Researcher: The target is a secreted protein from Nonomuraea, possibly just one domain of it, and the binder is a 94-residue minibinder.

Target sequence: MIRSSNGAARVGSLRRVLATAANSALLAAVAATVTSTPVSAASASAACTWRTVETRNFASNNAWLKLKVNGCGKVYMQAWWPPNKKFKCSIYSESGQKLNSFTVNANGCTSNEISVGSKKVYAHVWVTDLYTGKFLATANTSFYRAD

Starting binder: DLAAFLAEDDELAQEFAAWVERQFDDQVPLTIAQVFRFLRERFGGTPERRRRIEELREEYRRSGAGDDTNLISARIFQDLQELAELQQARRAAQ

Computed backbone of the complex, before any changes:
């Protein structure tokens, strides 16, 4: 149980080693106590720093899906595959709750930032041909926390 | 495996993918029973296809999927990812 660790800087490091199955049930409840420090812009900047926790290449490496977290419980996703695509892009909780979902007639997507707290989440894409509607590919990331 | 079965017929693959997409859009959990009911109803019109569908169902049972009530959503994602790679490999070989 970790009570005072929130807000530690997690500098961008490559992390691809996560279980893909929905069975990674080691959840930790987090309660944070904030201690006031002298005003320091550097300390505040390091607390919520965006990083890409996974880049998933798919479609024979012609496409990619990224999940990004900021260390303060926020996430967003991006994906890319040109040309002539329709993207359905989603962020789900580990429990399968749809937290964000949207469709674009475009060669990729970028989601809004959403607050997910301490939930483990993953990004998902479903890609169809823009003109024929044919299914082309689907992909998803592993699960990550954003805090 | 299911991806190989679907890859033999683009129309079959597209109907299955569209059905799966609707289930996820409607937040319907997929079970082994639901998937194989769909396959039988839509693609089991000949004795040969029925036999292949039942062989696939037996493979899913043996692979540890368990009872027909088990949820198989993650397995279906993997099958559809594999299907997409097979279709792309076929186009690249043209």
């Amino acid at each position: 149980m970790i009570r005072s660790s929130n807000g530690a800087a997690r500098v961008g490091s490559l992390r691809r080693v996560l279980a893909t199955a929905a069975n990674s049930a080691l959840l930790a409840a987090v309660a944070a106590t904030v201690t006031s420090t002298p005003v320091s812009a550097a300390s505040a900047s390091a607390a919520c720093t965006w990083r890409t926790v996974e880049t998933r290449n798919f479609a024979s490496n012609n496409a990619w899906l990224k999940l990004k977290v900021n260390g303060c419980g926020k996430v967003y996703m991006q994906a890319w595959w040109p040309p002539n695509k329709k993207f359905k892009c989603s962020i789900y909780s580990e429990s399968g709750q749809k937290l964000n979902s949207f469709t674009v007639n475009a060669n990729g997507c970028t989601s809004n930032e959403i607050s997910v707290g301490s939930k483990k989440v993953y990004a998902h894409v479903w890609v169809t041909d823009l003109y024929t509607g044919k299914f082309l590919a689907t992909a998803n990331t592993s699960f990550y926390r954003a805090d | 495996d299911l991806a190989a079965f679907l890859a033999e017929d683009d129309e079959l693959a597209q109907e299955f993918a569209a059905w799966v997409e609707r289930q996820f859009d409607d937040q319907v959990p997929l079970t082994i029973a639901q998937v194989f009911r769909f396959l039988r109803e839509r693609f089991g019109g000949t004795p040969e296809r029925r036999r292949r569908i039942e062989e696939l169902r037996e493979e899913y049972r043996r692979s540890g999927a368990g009872d027909d009530t088990n949820l198989i959503s993650a397995r279906i994602f993997q099958d559809l990812q594999e299907l997409a790679e097979l279709q792309q490999a076929r186009r690249a070989a043209q």

What is the site like?

Modeller: It is a surface of strands and loops, including the target's aromatic Tyr122, His124, Trp126 and Phe135, its charged Lys88 and Lys98, and a loop bearing Ala59 and Ser60. The binder faces it with helices 2 and 5. All structures and binding changes here are computed, and none has been checked by measurement.

Researcher: Taking the starting binder as the parent, what does Glu85 to Val do?

Modeller: It is predicted to weaken binding, and the mutant has no reliable pose. Glu85, on helix 5, hydrogen-bonds to the target's Ser60 and the backbone of Ala59. Valine cannot make those bonds, which probably explains the loss.

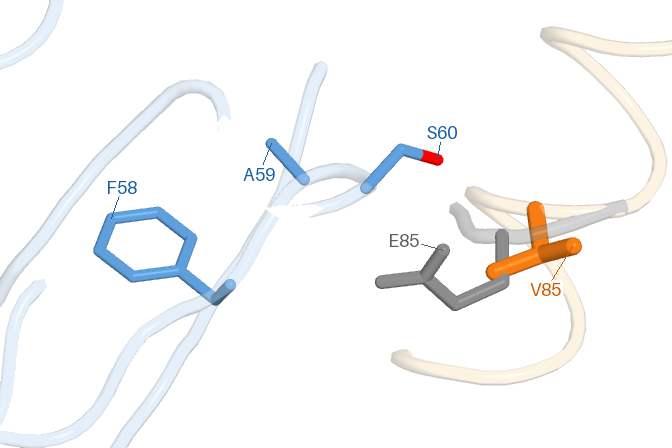
Glu85 to Val near the target's Phe58, Ala59 and Ser60, with the old side chain gray, the new one orange and target residues blue. Throughout, dashed lines are the polar contacts of just the one model drawn; a bond that most other predictions lack is treated as absent in the text.

Researcher: What about Gln27 to Glu with Ala84 to Val?

Modeller: The pair is computed to be favorable and becomes the parent. On helix 5, Ala84 touches the target's Ala137, while valine also reaches Phe135, plausibly burying more nonpolar surface. Loop residue 27 only grazes the target's Lys98 either way, and the binder's Asn70 gains a hydrogen bond to the target's Ser95 backbone. Neither swap can be credited alone.

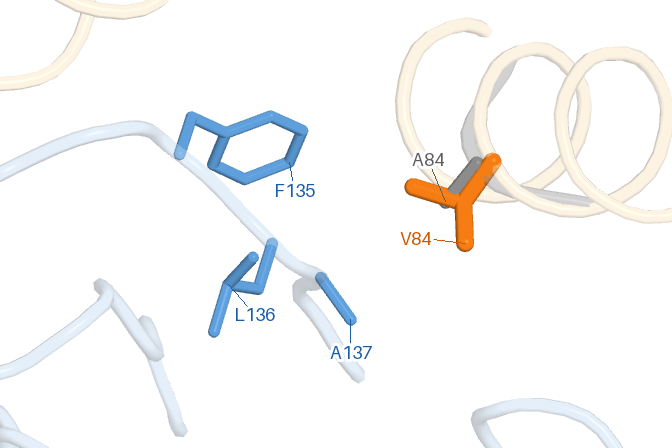
Ala84 to Val beside the target's Phe135, Leu136 and Ala137.

Researcher: And Ala74 to Lys with Gln78 to Ser?

Modeller: Together they are predicted to weaken binding greatly, leaving the pose uncertain. Neither helix 5 residue touches the target consistently in the parent, so the contacts offer no explanation.

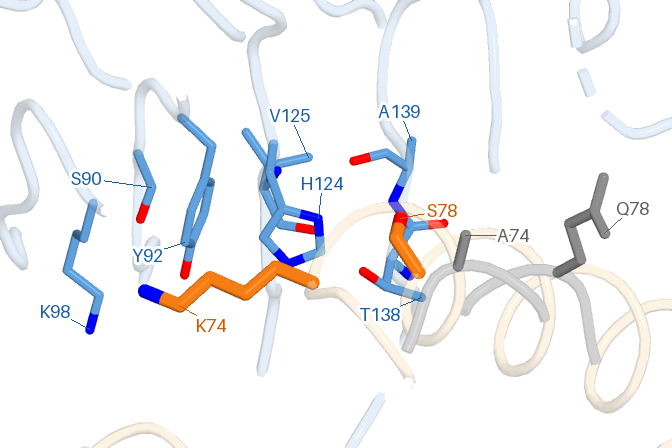
Ala74 to Lys and Gln78 to Ser, overlaid on the parent's pose near the target's Tyr92, His124 and Thr138.

Researcher: How does Ala17 to Lys with Arg75 to Glu fare?

Modeller: This mutant is computed to be highly unfavorable, with no dependable pose. Ala17, on helix 2, rests against the target's Trp126 and Phe135, where a long, charged lysine may not fit. Arg75 has no lasting target contact, but reversing its charge could also contribute.

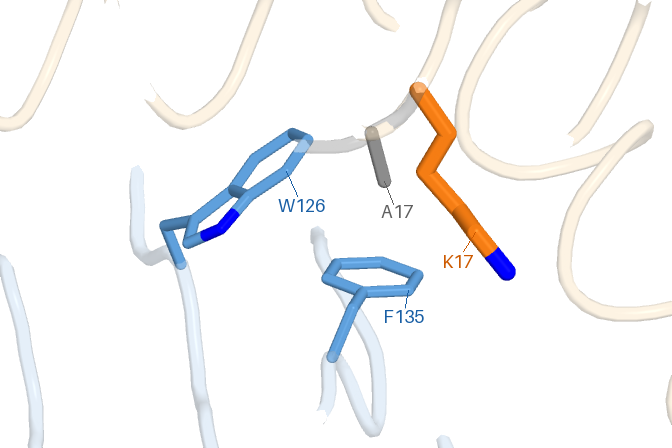
Ala17 to Lys beside the target's Trp126 and Phe135.

Researcher: Suppose Ala17 goes to Asn and Glu21 to Asp?

Modeller: That is predicted to weaken binding sharply, and the placement is doubtful. Asparagine brings a polar amide to alanine's spot against the target's rings. Glu21, a helical turn away, forms a salt bridge with the target's Lys88 and both packs against and hydrogen-bonds to Trp126. Aspartate keeps the charge with less reach. Either swap could be responsible.

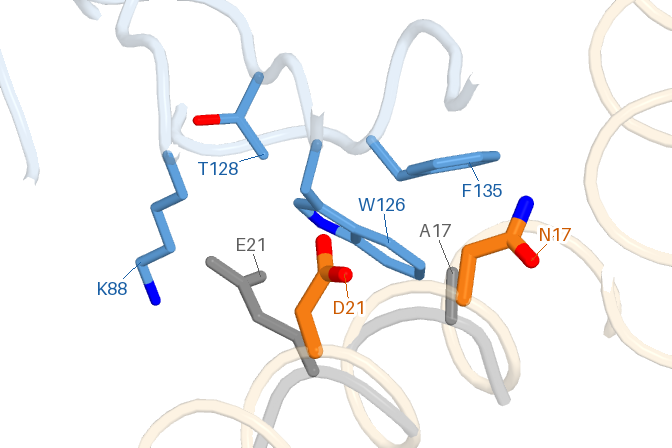
Ala17 to Asn and Glu21 to Asp, overlaid on the parent's pose near the target's Lys88, Trp126 and Phe135.

Researcher: What does Gln78 to Ser do by itself?

Modeller: It is computed to be strongly unfavorable. Gln78 has no regular partner on the target and serine merely brushes the target's Asn140, so contacts do not account for it. Serine may support the helix less well. This swap could be enough to explain the earlier result with Lys74.

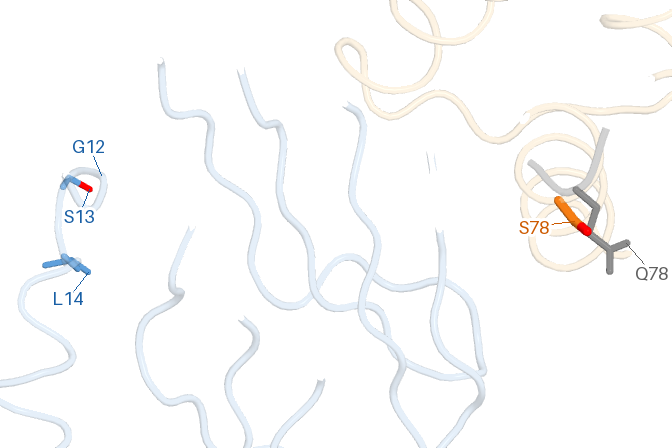
Gln78 to Ser, shown with the target's Gly12, Ser13 and Leu14.

Researcher: And Ala74 to Lys with Arg91 to Glu?

Modeller: These are predicted to strengthen binding, and both carry forward. Where alanine makes no steady contact, lysine lies against the target's Tyr122 and Phe143 and hydrogen-bonds to the Thr141 backbone. Residue 91, further along helix 5, stays clear of the target. The lysine's reach is the likelier cause, though the swaps are not separated.

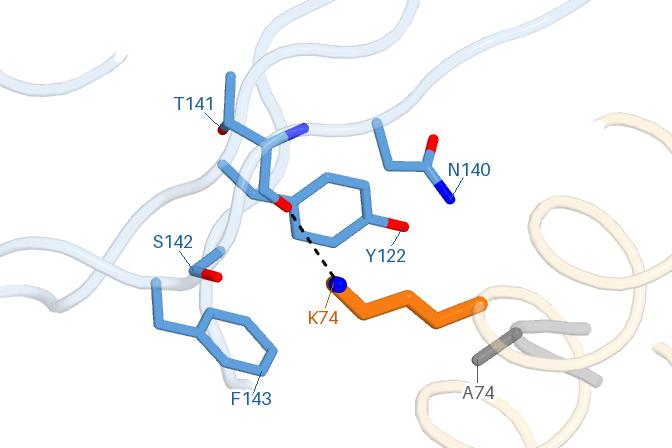
Ala74 to Lys near the target's Tyr122, Thr141 and Phe143.

Researcher: What if Lys74 then goes to Leu?

Modeller: The swap is computed to be favorable, giving a new parent. Leucine gives up the hydrogen bond but still packs against the target's Tyr122 and Phe143, suggesting that covering those rings matters more. The binder's Glu27 gains a salt bridge to the target's Lys98, and its Asn70 a hydrogen bond to Tyr122, although its Glu85 loses the bond to Ala59.

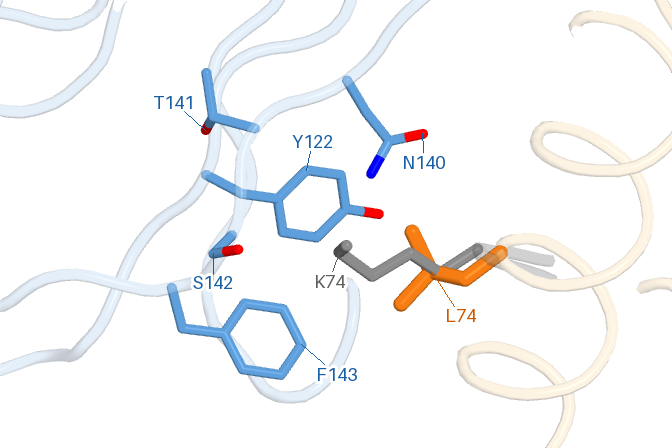
Lys74 to Leu near the target's Tyr122, Thr141 and Phe143.

Researcher: How about Leu74 to Ile with Leu80 to Ser?

Modeller: The combination is predicted to weaken binding markedly, and no pose can be trusted. Leu80, on helix 5, covers the target's Trp126 and Phe135, which small, polar serine would probably leave exposed. Isoleucine branches nearer the backbone than leucine and might also sit differently against the target's Tyr122 and Phe143.

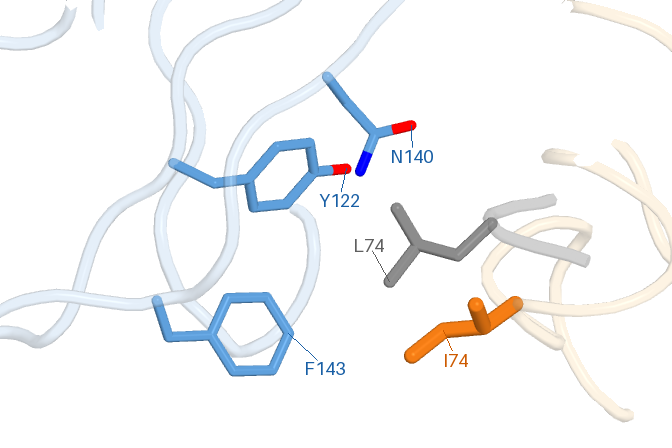
Leu74 to Ile, overlaid on the parent's pose near the target's Tyr122, Asn140 and Phe143.

Researcher: What happens with Asp25 to Glu?

Modeller: It is computed to be very unfavorable. Both acids form a salt bridge from helix 2 to the target's Lys88, and glutamate even adds packing against it, so the contacts leave this unexplained. Keeping a charge pair does not guarantee keeping predicted affinity.

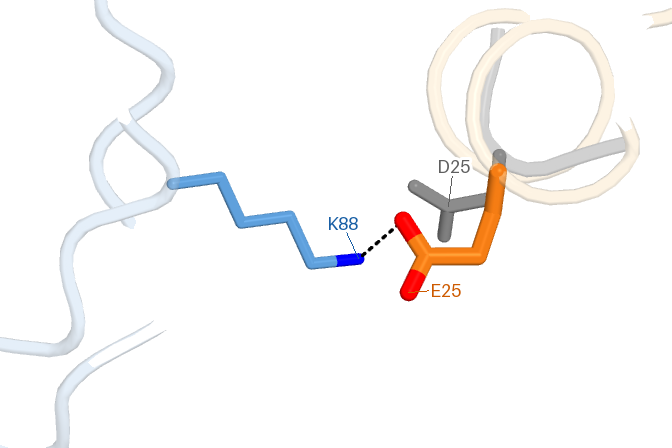
Asp25 to Glu beside the target's Lys88.

Researcher: And Glu21 to Leu with Val84 to Ile?

Modeller: This pair is predicted to weaken binding substantially, with the pose unresolved. Leucine cannot reproduce Glu21's salt bridge to the target's Lys88 or its hydrogen bond to Trp126. That seems the likelier cost, but isoleucine also changes the fit against the target's Phe135 and Ala137.

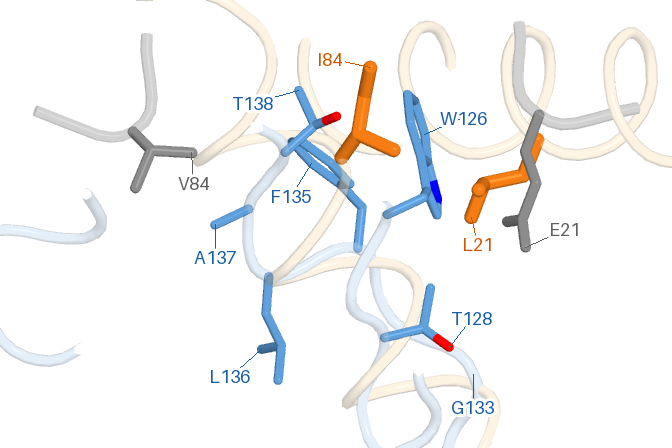
Glu21 to Leu and Val84 to Ile, overlaid on the parent's pose near the target's Trp126, Phe135 and Ala137.

Researcher: What comes of Glu27 to Gln with Leu74 to Tyr?

Modeller: Predicted binding is about unchanged, so the parent stays. Tyrosine keeps leucine's packing on the target's Tyr122 and Phe143, reaches Asn140 and hydrogen-bonds to the Thr141 backbone. Neutral Gln27 loses the salt bridge to the target's Lys98, and the binder's Asn70 loses its bond to Tyr122. Gains and losses may cancel.

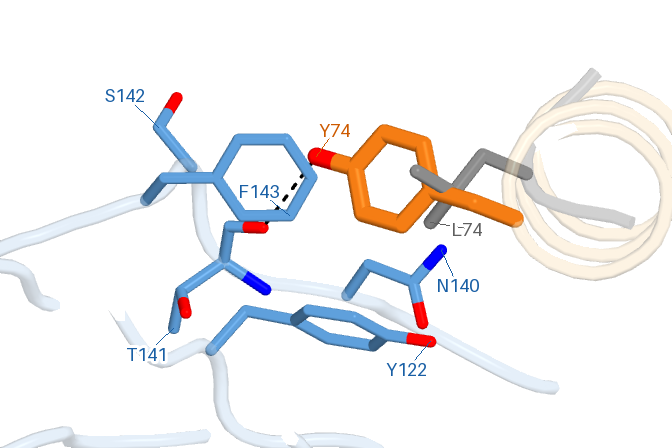
Leu74 to Tyr near the target's Tyr122, Asn140, Thr141 and Phe143.

Researcher: And Phe77 to Leu with Val84 to Tyr?

Modeller: They are computed to be roughly neutral and are not kept. Leucine, on helix 5, packs against the target's His124 and Trp126 as phenylalanine does. Tyrosine keeps the contact with the target's Ala137 but trades Phe135 for Ala59, Ser60 and Trp81. The binder's Glu85 gains bonds to Ser60, while its Glu27 and Asn70 lose their links to Lys98 and Tyr122, so contacts seem mostly redistributed.

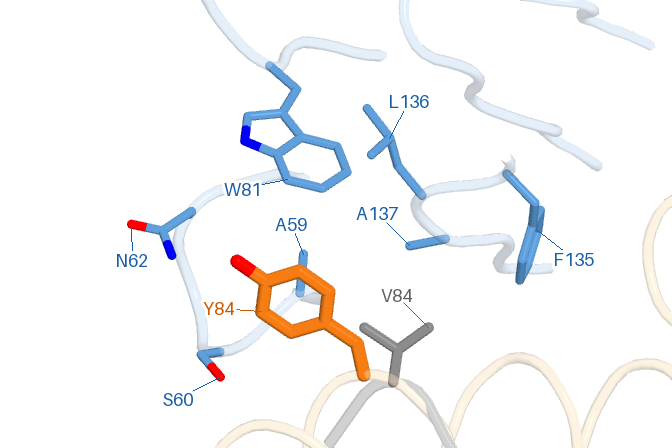
Val84 to Tyr among the target's Ala59, Ser60, Trp81, Phe135 and Ala137.

Researcher: How does Glu21 to Asp do with Phe77 to Lys?

Modeller: Little change in binding is predicted, and the parent stands. Aspartate retains the salt bridge to the target's Lys88 and packing on Trp126, but not the hydrogen bond. Lys77 leaves Trp126, lies against the target's His124 and Asn140, and hydrogen-bonds to Tyr122. Since Asp21 is tolerated here, Asn17 looks the likelier problem in their earlier pairing, though the parents differ.

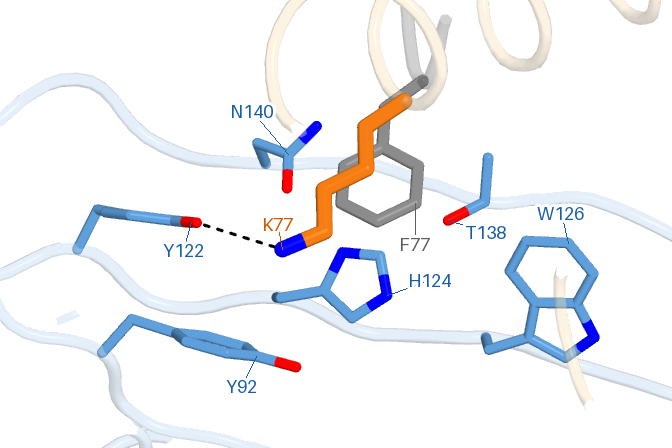
Phe77 to Lys near the target's Tyr122, His124, Trp126 and Asn140.

Researcher: What about Asn70 to Leu?

Modeller: That swap is predicted to weaken binding severely, leaving no convincing pose. Asn70, on helix 5, sits against the target's Ser95 and Gly96 and hydrogen-bonds to Tyr122 and the Glu94 backbone. Leucine is similar in size but lacks the amide, so this loop probably needs a polar partner.

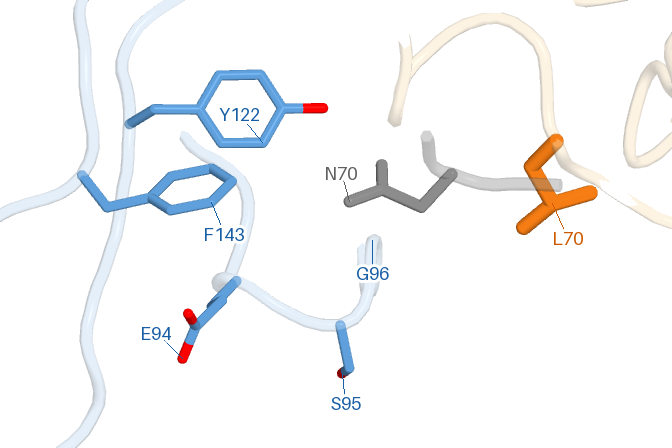
Asn70 to Leu, overlaid on the parent's pose near the target's Glu94, Ser95, Gly96 and Tyr122.

Researcher: And the binder's Gln88 to Met?

Modeller: It is computed to be favorable and joins the parent. Glutamine, on helix 5, touches the target's Ala59 and hydrogen-bonds to Ser60. Methionine packs against both, while the binder's Glu85 gains hydrogen bonds to their backbones. A flexible, nonpolar side chain may cover this loop while leaving its polar groups to the glutamate.

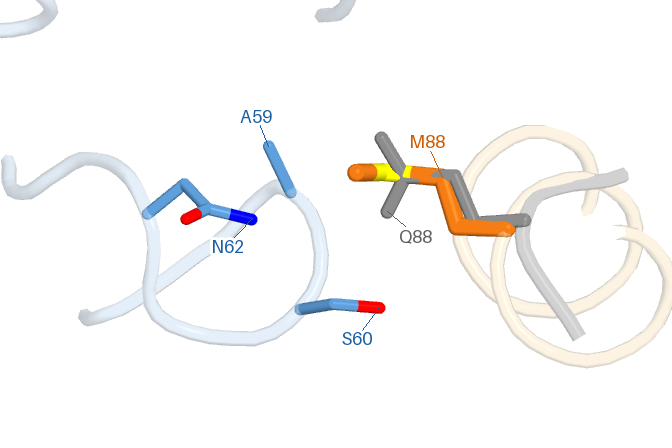
Gln88 to Met near the target's Ala59, Ser60 and Asn62.

Researcher: What does Gln14 to Arg with Val84 to Tyr do?

Modeller: The mutant is predicted to weaken binding by a wide margin, and its pose is uncertain. Gln14, on helix 2, packs against the target's Lys134 and Phe135 and hydrogen-bonds to the Phe135 backbone. Arginine could disturb that bond and puts positive charge near Lys134. Tyr84 is tolerated in the mutant with Leu77, but here it might crowd the new Met88, so the cause stays open.

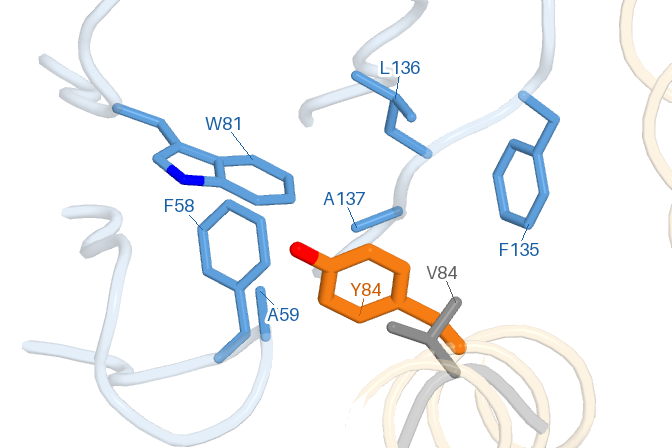
Val84 to Tyr, overlaid on the parent's pose near the target's Ala59, Trp81, Phe135 and Ala137.

Researcher: Which design is best overall?

Modeller: The one carrying Gln27 to Glu, Ala74 to Leu, Ala84 to Val, Gln88 to Met and Arg91 to Glu. It is predicted to bind far more strongly than the start, with a confidently modelled interface.

Final binder: DLAAFLAEDDELAQEFAAWVERQFDDEVPLTIAQVFRFLRERFGGTPERRRRIEELREEYRRSGAGDDTNLISLRIFQDLQELVELQMAREAAQ

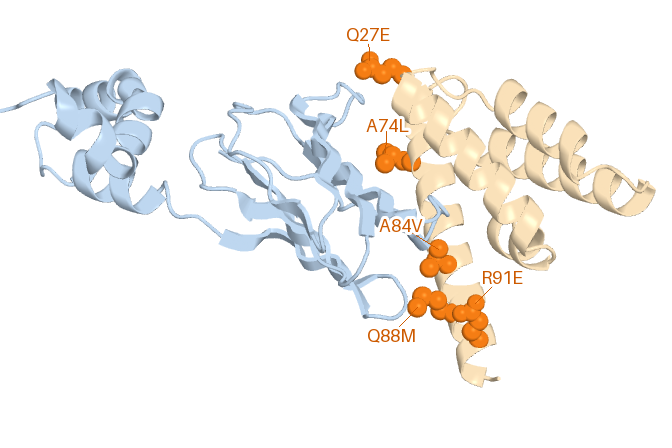
The final complex, with the target pale blue, the binder pale orange and side chains that differ from the start as orange spheres.

Researcher: So what does this target want from a binder?

Modeller: The predictions favor nonpolar cover for its aromatic residues. The binder's small Ala17, with Val20 and Leu80, packs around the target's Trp126, and Val84 meets Phe135 and Ala137. Position 74 suits a side chain long enough to reach the target's Tyr122 and Phe143, with leucine preferred to lysine. Position 77, over the target's His124, appears more permissive, and methionine at binder position 88 suits the Ala59 and Ser60 loop.

Around that packing they favor well-placed polar groups: an acid at 21 and specifically aspartate at 25 for the target's Lys88, Asn70 for the Glu94 loop, Glu85 for Ala59 and Ser60, and probably Gln14 for the Phe135 backbone. They disfavor nonpolar replacements at 70 and 85, and serine at 78 despite its lack of firm contacts. With less certainty, because the swaps come in pairs, they also argue against larger polar residues at 17, leucine at 21 and serine at 80.